# Mutations in a minibinder against a DUF86 domain-containing protein

The target was a DUF86 domain-containing protein from Methanomicrobiales.

Target sequence: MKDDSVYLRHILDEIAFLERIAKDRTLNDLINDDYFSHAVRSAIEVIGEAANNVPESVKGEYPDLPWKEMAALRNRIIHGYFRIDYSIVWDVIVNDLPEVKPAIFTILRDMDQHS

Starting binder sequence: PSSYRFFLRRFPPEERPEAAELFEGAYEYLTDDEYADFLIFMLARGRGLVSEEEAEAYIARVRAIFARRAQ

Structure prediction before any mutation:
């Protein structure tokens, strides 16, 4: 039986990972620290792939979450480089993902209550 | 689809109808790679990181793509 929540848990775990590694860091670290930038890229790739795989029925119940945009950010990273995007990627990590995380948590809680 | 609405709050209320229209056109007419580029532009614009002249030029190019592919 398919577990519809697995991709949501992947998104949540990677956002939490990004928050941990970005703590006490700056945009300059993202630009200049190869280990940090590779870890950030890897996390965004996992998030975007998981967002692609979230069932359409789930996305339809929560249409205001940035499902397509998480996948789009992954596509940008895969088909391009971080060069001109560092400030935007940093802003997403600091200002956007913290709002996505509790929303994913809410979806997972709602799925448990309806199962 | 309304997933772009997550980002509309980055825009002044008077600019949100145009931003929504652009996102909806992008969703319908852009390839995934083009949408990713468009997203980066819109995020930068919503944060005040793009001049009005640059924004107008980019938006005109994107609307031309919409018009061509809507035929």
């Amino acid at each position: 039986m398919k577990d519809d929540s697995v991709y949501l848990r992947h998104i949540l775990d990677e956002i939490a990972f990004l928050e941990r590694i970005a703590k006490d860091r700056t945009l300059n670290d993202l630009i200049n620290d190869d280990y940090f930038s590779h870890a950030v890229r890897s996390a965004i790739e996992v998030i975007g792939e998981a967002a692609n795989n979230v069932p359409e029925s789930v996305k339809g119940e929560y249409p205001d979450l940035p499902w397509k945009e998480m996948a789009a950010l992954r596509n940008r990273i895969i088909h391009g480089y971080f060069r001109i995007d560092y400030s935007i990627v940093w802003d997403v990590i600091v200002n956007d993902l913290p709002e996505v995380k509790p929303a994913i948590f809410t979806i997972l809680r709602d799925m448990d209550q309806h199962s | 689809p309304s997933s772009y609405r997550f980002f509309l709050r980055r825009f002044p209320p008077e600019e949100r109808p145009e931003a929504a229209e652009l996102f909806e056109g992008a969703y319908e007419y852009l390839t995934d790679d083009e949408y990713a580029d468009f997203l980066i532009f819109m995020l930068a614009r919503g944060r005040g990181l793009v001049s009005e002249e640059e924004a107008e030029a980019y938006i005109a190019r994107v609307r031309a793509i919409f018009a061509r592919r809507a035929q």

All the structures and binding effects described here were predicted by computation, and none was measured in a laboratory.

## A44Y

We begin on the binder's third helix, where Ala44, which rested against the target's Ile88, became tyrosine. This variant ranked worse than the starting design. The tyrosine kept the Ile88 contact and hydrogen-bonded to the target's Asp85, but contacts shifted along the binder's first helix, and some were lost. The large ring may have nudged the whole binder out of position.

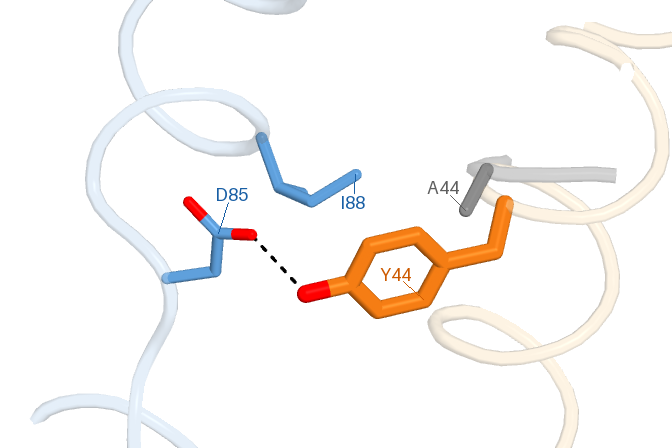
A44Y, with the old side chain in gray, the new one in orange, and target residues Asp85 and Ile88 in blue. Throughout, dashed lines are the polar contacts of just the one model drawn; the text goes by what most predictions agree on, which may be fewer bonds.

## L39E

On the same helix, Leu39 lay against the target's Glu69 and was changed to glutamate. The mutation was predicted to weaken binding greatly. No reliable bound structure emerged, so there were no new contacts to inspect, but replacing a hydrophobic group with an acid beside Glu69 probably introduced repulsion.

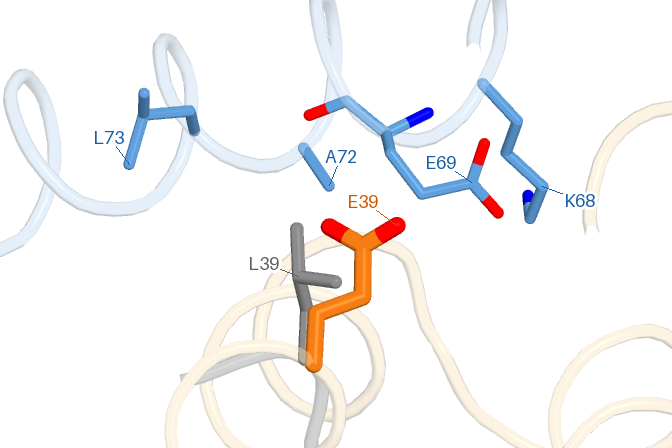
L39E, laid onto the earlier design's pose, with target residues Lys68, Glu69, Ala72 and Leu73.

## Y35W

The binder's Tyr35, a helical turn earlier, covered the target's Lys68, Glu69 and Ala72 and hydrogen-bonded to Glu69. With tryptophan there, the design ranked far worse than the start and could not be placed on the target with confidence. Tryptophan is also aromatic, but its bulkier ring and lack of a hydroxyl may have spoiled a close fit.

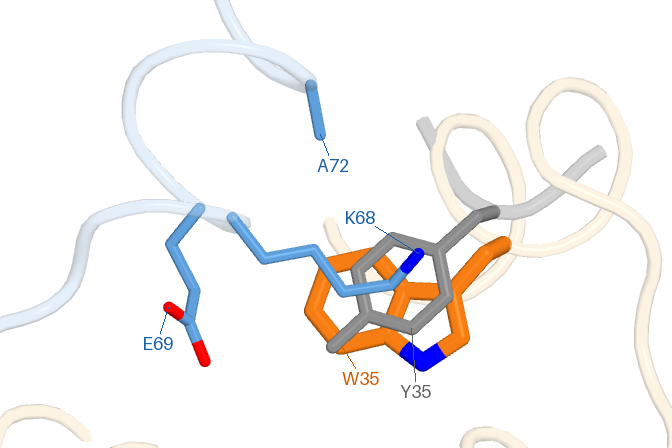
Y35W beside target residues Lys68, Glu69 and Ala72.

## F6S, R9T and Y35K

Here the binder's Phe6 became serine, Arg9 threonine and Tyr35 lysine. On the first helix, Phe6 had filled a patch formed by the target's Pro66, Asp96, Glu99 and Val100, while Arg9 made a salt bridge to Glu99. Together the mutations were predicted to diminish binding sharply, and the arrangement of the complex became uncertain. Stripping aromatic rings from two helices was a plausible cause, though no single mutation could be blamed.

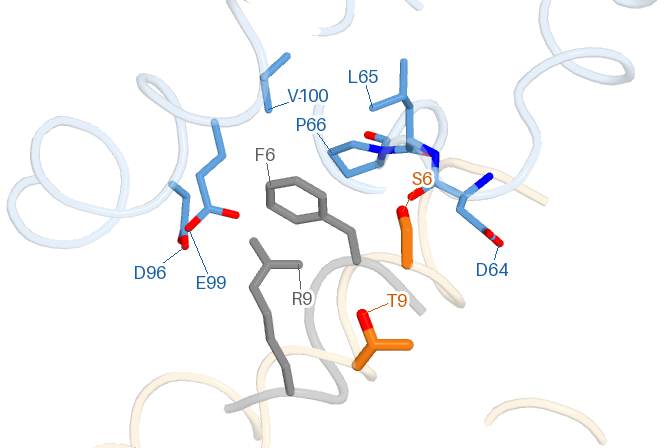
F6S and R9T, laid onto the earlier design's pose, near target residues Pro66, Asp96, Glu99 and Val100.

## F7L

Leucine replaced Phe7, a first-helix residue that touched the target's Pro66, Glu69 and Asp96. Predicted binding hardly changed, and the starting design was retained. Leucine reached only Glu69, while the binder's Leu39 picked up the target's Ala72. A smaller hydrophobic side chain was apparently enough here.

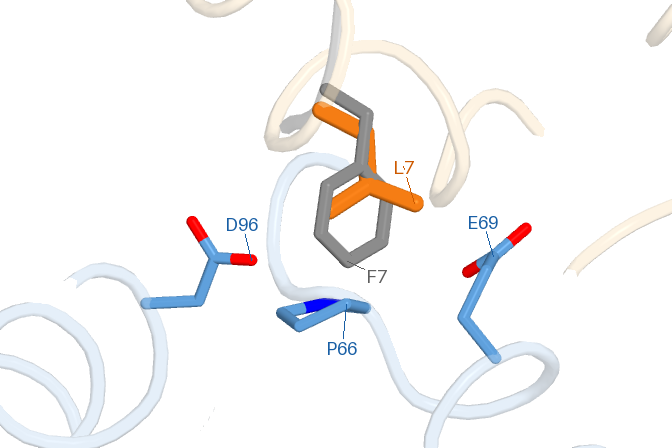
F7L with target residues Pro66, Glu69 and Asp96.

## R10T

Further along that helix, Arg10 made a salt bridge with the target's Asp96 and a hydrogen bond to the backbone of its Asn95. A variant with threonine in its place ranked worse than the start. The new residue made no lasting contact with the target, presumably because reaching this acidic patch took a long, positively charged side chain.

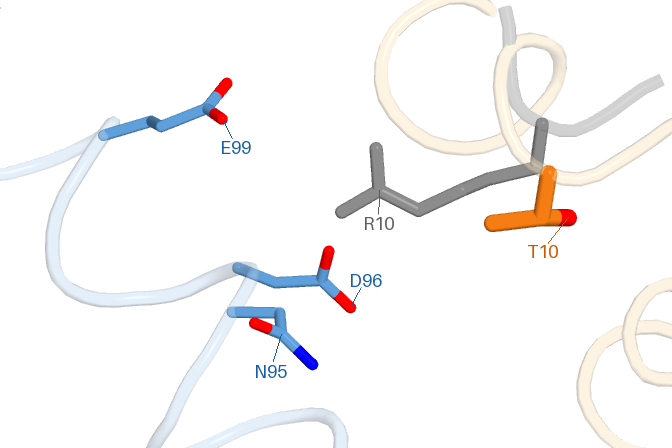
R10T near target residues Asn95, Asp96 and Glu99.

## F6Y

This mutation added just a hydroxyl to the binder's Phe6, whose ring sat among the target's Pro66, Asp96, Glu99 and Val100. It was predicted to weaken binding by a wide margin. Tyrosine hydrogen-bonded to the Val100 backbone and traded contact with Asp96 for the target's Leu65, while the binder's Tyr4 lost its backbone hydrogen bond to the target's Glu69. These changes did not explain so large a drop, although burying a hydroxyl in a tight space may have been costly.

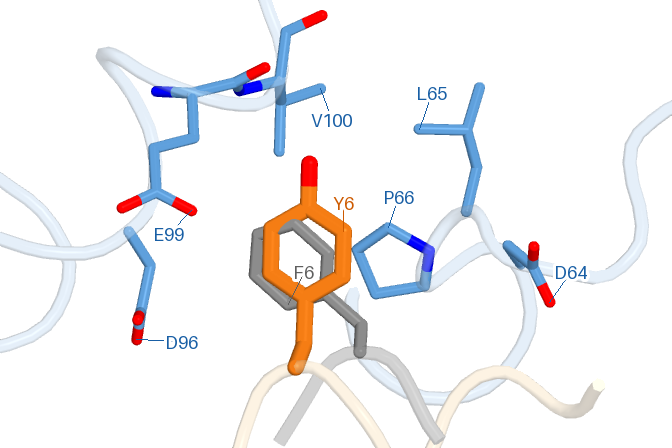
F6Y among target residues Leu65, Pro66, Asp96, Glu99 and Val100.

## R10Q, L43K and R47V

The binder's Arg10 became glutamine, and on its third helix Leu43 became lysine and Arg47 valine. Both arginines had paired with the target's Asp96, Arg47 also with its Asp91, and Leu43 had leaned on its Ile88. The combination ranked far worse than the start and gave no trustworthy model of the complex. Lost charge pairing or a lysine facing hydrophobic Ile88 could have contributed, but the effects could not be separated.

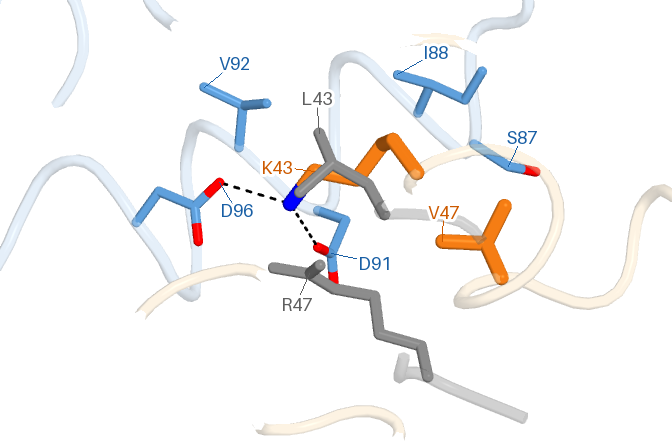
L43K and R47V with target residues Ile88, Asp91 and Asp96.

## Y35F, D37R and L43V

All these mutations fell on the binder's third helix. Tyr35 lost the hydroxyl it offered to the target's Glu69, Asp37 became arginine where it had paired with the target's Arg76, and Leu43 shrank to valine beside the target's Ile88. The set was predicted to diminish binding severely, leaving the binder's position unresolved. Setting arginine against arginine was a likely liability, so this variant could not tell us what the hydroxyl alone was worth.

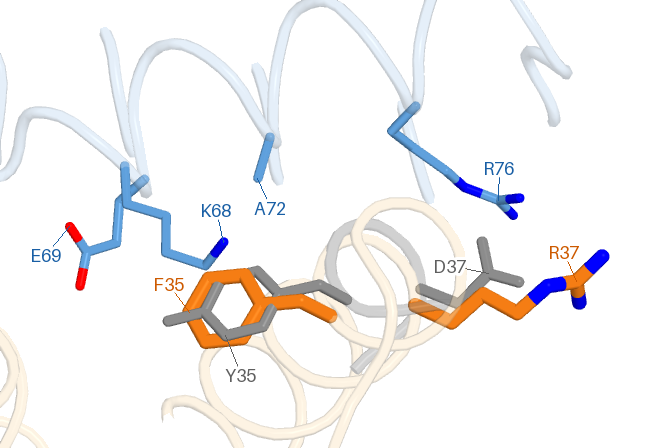
Y35F and D37R with target residues Lys68, Glu69, Ala72 and Arg76.

## Y35L

This time the only mutation was leucine for the binder's Tyr35, over the target's Lys68, Glu69 and Ala72. The variant ranked far worse than the start, with no dependable bound structure. Taken with the tryptophan result, this suggested that hydrophobicity was not enough, and that the site favored tyrosine's shape, its hydrogen bond, or both.

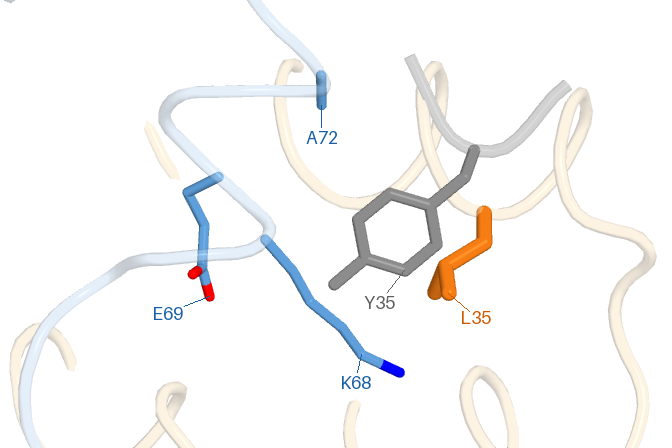
Y35L beside target residues Lys68, Glu69 and Ala72.

## R47M

Methionine replaced the binder's Arg47, which had lain against the target's Asp91 and formed salt bridges with it and with Asp96. The mutation was predicted to boost binding, and this variant became the best design so far. Methionine settled against the target's Ser87, Ile88 and Asp91. Elsewhere, the binder's Ser3 and Tyr4 lost backbone hydrogen bonds, and its Tyr35 slipped off the target's Ala72. Covering Ile88 with a flexible, nonpolar chain was probably worth more than the salt bridges, which must compete with water.

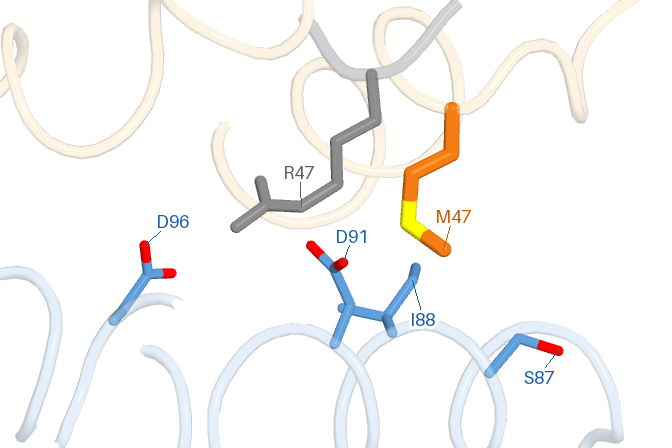
R47M with target residues Ser87, Ile88, Asp91 and Asp96.

## L39F

With Met47 in place, the binder's Leu39, still touching the target's Glu69, became phenylalanine. This ranked better than the best design so far and was carried forward. The ring spanned the target's Glu69 and Ala72, although the binder's Ile40 lost touch with the target's Ile88. A broader nonpolar side chain seemed to cover the target helix more fully, a reading that also fitted the poor result with glutamate.

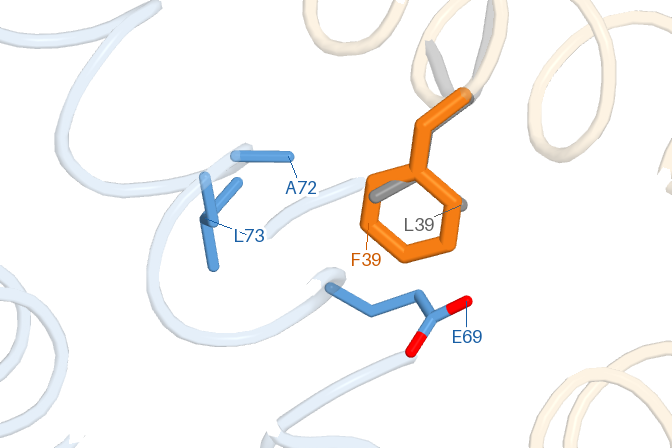
L39F against target residues Glu69, Ala72 and Leu73.

## S3G

At the start of the binder's first helix, Ser3 touched the target's Pro66 and hydrogen-bonded to its Glu69. Changing it to glycine was predicted to strengthen binding, and S3G joined R47M and L39F in the best design so far. The serine's contacts disappeared, but the backbones of the binder's Ser2 and Gly3 now hydrogen-bonded to the backbone of the target's Pro63. The binder's Ile40 also regained the target's Ile88. Removing the side chain probably let the main chains draw closer.

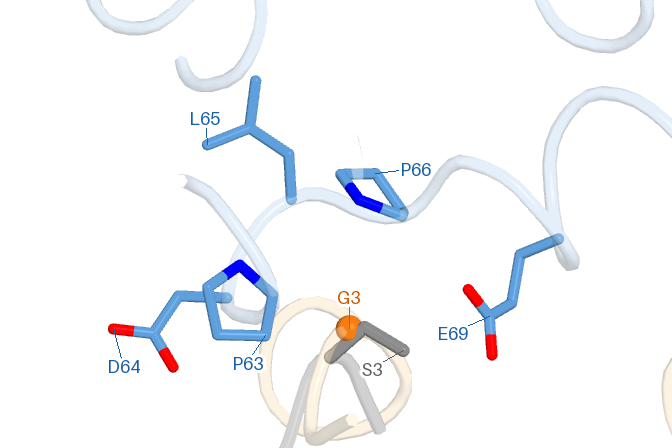
S3G near target residues Pro63, Pro66 and Glu69.

## A36D

Back on the third helix, Ala36 by now touched the target's Ala72, Asn75 and Arg76. A variant with aspartate there ranked about level with the best design so far, so alanine stayed. Aspartate preserved those contacts and added a hydrogen bond to Asn75, but contacts made by the binder's Ser2, Tyr35 and Ile40 were lost. The gains and losses may have cancelled.

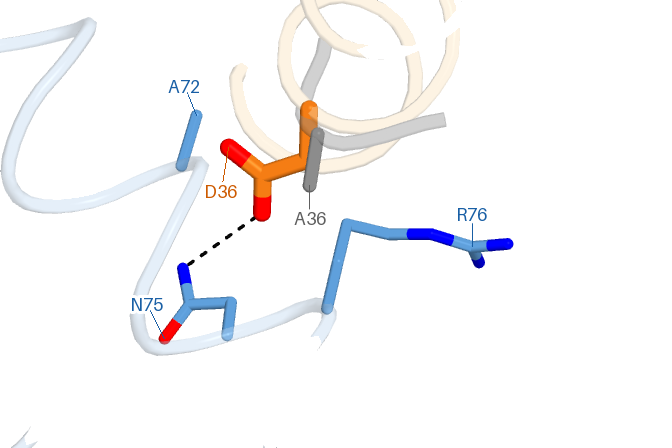
A36D with target residues Ala72, Asn75 and Arg76.

## R9K

In the best design so far, the binder's Arg9 paired with the target's Asp91 and Asp96 and rested on its Asn95. Substituting lysine left predicted binding essentially unchanged, and the variant was set aside. Lysine still touched Asn95, hydrogen-bonded to its backbone, and formed salt bridges with the target's Asp96 and Glu99. This cluster of acids seemed able to accommodate either positive side chain.

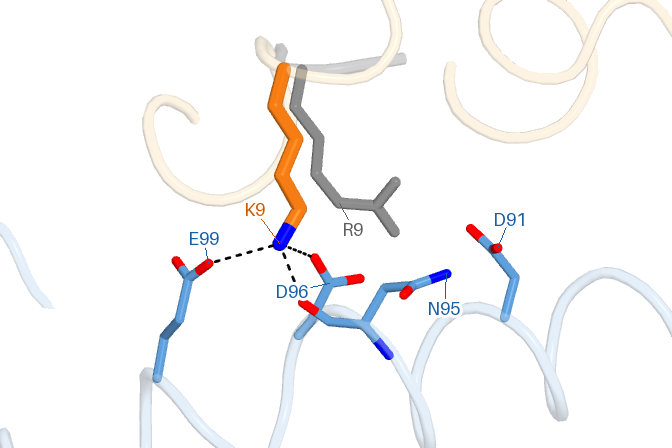
R9K among target residues Asp91, Asn95, Asp96 and Glu99.

## G3L

Leucine then replaced the binder's Gly3, whose backbone was hydrogen-bonded to that of the target's Pro63. The result ranked far worse than the best design so far. Leucine touched Pro63, but the backbone hydrogen bonds to that residue were gone. So were the bonds from the binder's Ser2 to the target's Asp64 and from the binder's Tyr27 to the target's Glu69. Bulk here probably propped the chains apart, consistent with glycine's advantage over serine.

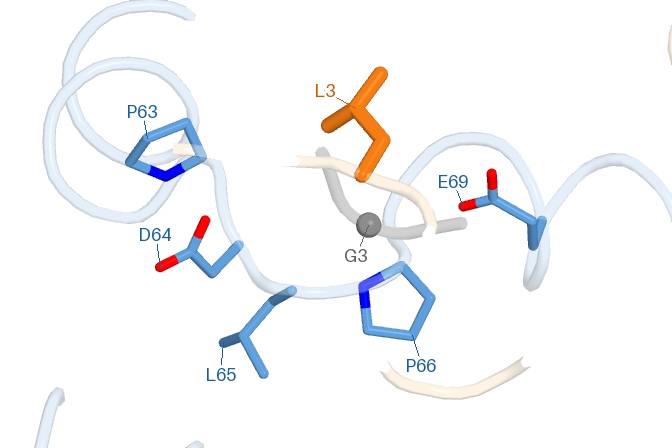
G3L near target residues Pro63, Asp64 and Glu69.

## A36S

Serine took the place of the binder's Ala36, beside the target's Ala72, Asn75 and Arg76. The ranking barely moved, and the mutation was not kept. Serine touched Ala72 and hydrogen-bonded to Asn75, but no longer lay against Arg76. As with aspartate, the new hydrogen bond appeared to bring no net benefit.

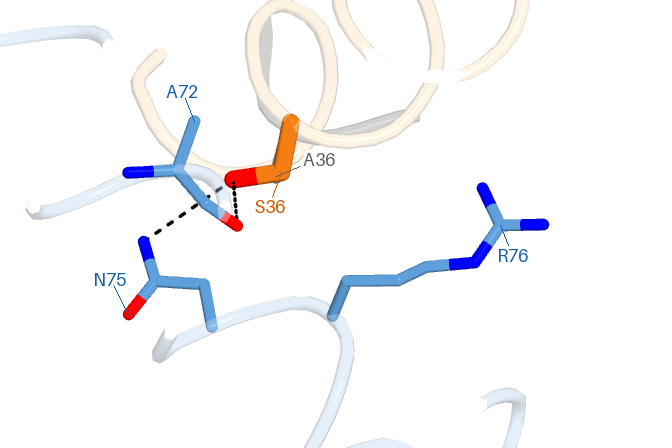
A36S with target residues Ala72, Asn75 and Arg76.

## F6M, R9K and L49K

This variant changed the binder's Phe6 to methionine and both Arg9 and Leu49 to lysine. Phe6 had contacted the target's Pro66, Glu99 and Val100, and Arg9 its Asp91, Asn95 and Asp96. Leu49, in a loop, had only grazed the target's Ile84, Ser87 and Ile88. Together the mutations were predicted to boost binding, and all three entered the best design so far.

Met6 kept the ring's contacts and added Asp96, while Lys9 behaved as it had alone. Lys49 made a salt bridge with the target's Asp85 and a hydrogen bond to Ser87. Since R9K by itself had been neutral, the gain probably came from methionine's flexible fit, the new loop contacts, or the combination.

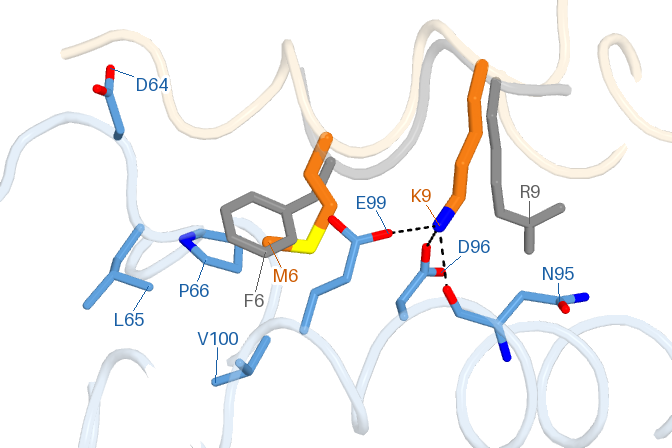
F6M and R9K with target residues Pro66, Asn95, Asp96, Glu99 and Val100.

## K49M

The binder's new Lys49, engaged with the target's Asp85 and Ser87, was changed to methionine. This variant ranked about the same as the best design so far, and lysine remained. Methionine exchanged the polar bonds for packing against the target's Asp85 and Ile88, while the binder's Met6 lost contact with the target's Glu99. The salt bridge therefore seemed replaceable.

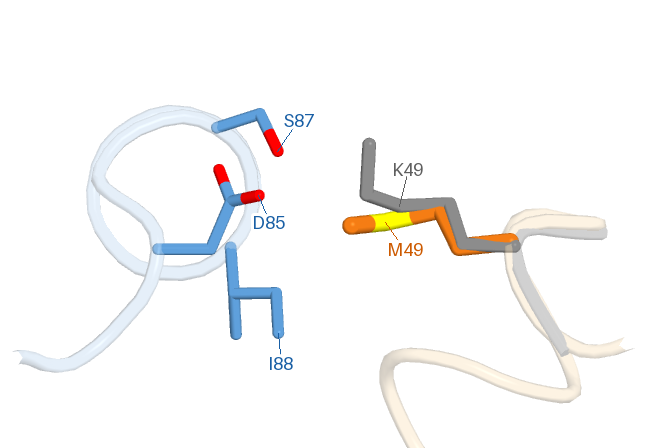
K49M beside target residues Asp85, Ser87 and Ile88.

## What this target wanted from a binder

The best design overall carried S3G, F6M, R9K, L39F, R47M and L49K. It ranked far better than the start, and its interface was predicted with confidence.

Final binder sequence: PSGYRMFLKRFPPEERPEAAELFEGAYEYLTDDEYADFFIFMLARGMGKVSEEEAEAYIARVRAIFARRAQ

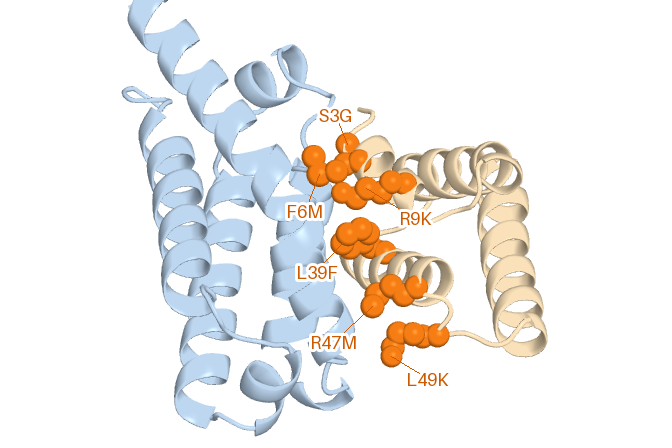
The whole final complex, with the target in pale blue, the binder in pale orange, and side chains that differ from the start as orange spheres.

On the binder's third helix, the predictions favored tyrosine at 35 and phenylalanine at 39, covering the target's Glu69 and Ala72. They also favored methionine at 47, which joined the binder's Ile40 and Leu43 around the target's Ile88. The binder's Asp37 paired with the target's Arg76, though it was never tested alone. Position 36 accepted alanine, serine or aspartate, and loop position 49 took lysine or methionine.

On the first helix, the predictions favored glycine at 3, close to the target's Pro63, and nonpolar side chains at 6 and 7, near its Pro66. Long, positive side chains suited the acids around the target's Asp96, with arginine at binder position 10 and either lysine or arginine at 9.

The predictions argued against replacing the binder's Tyr35, adding bulk at 3, placing tyrosine at 6 or 44, shortening Arg10 to threonine, or putting an acid at 39. An extra side-chain hydrogen bond was a poor guide to improvement, and close fit appeared to matter more.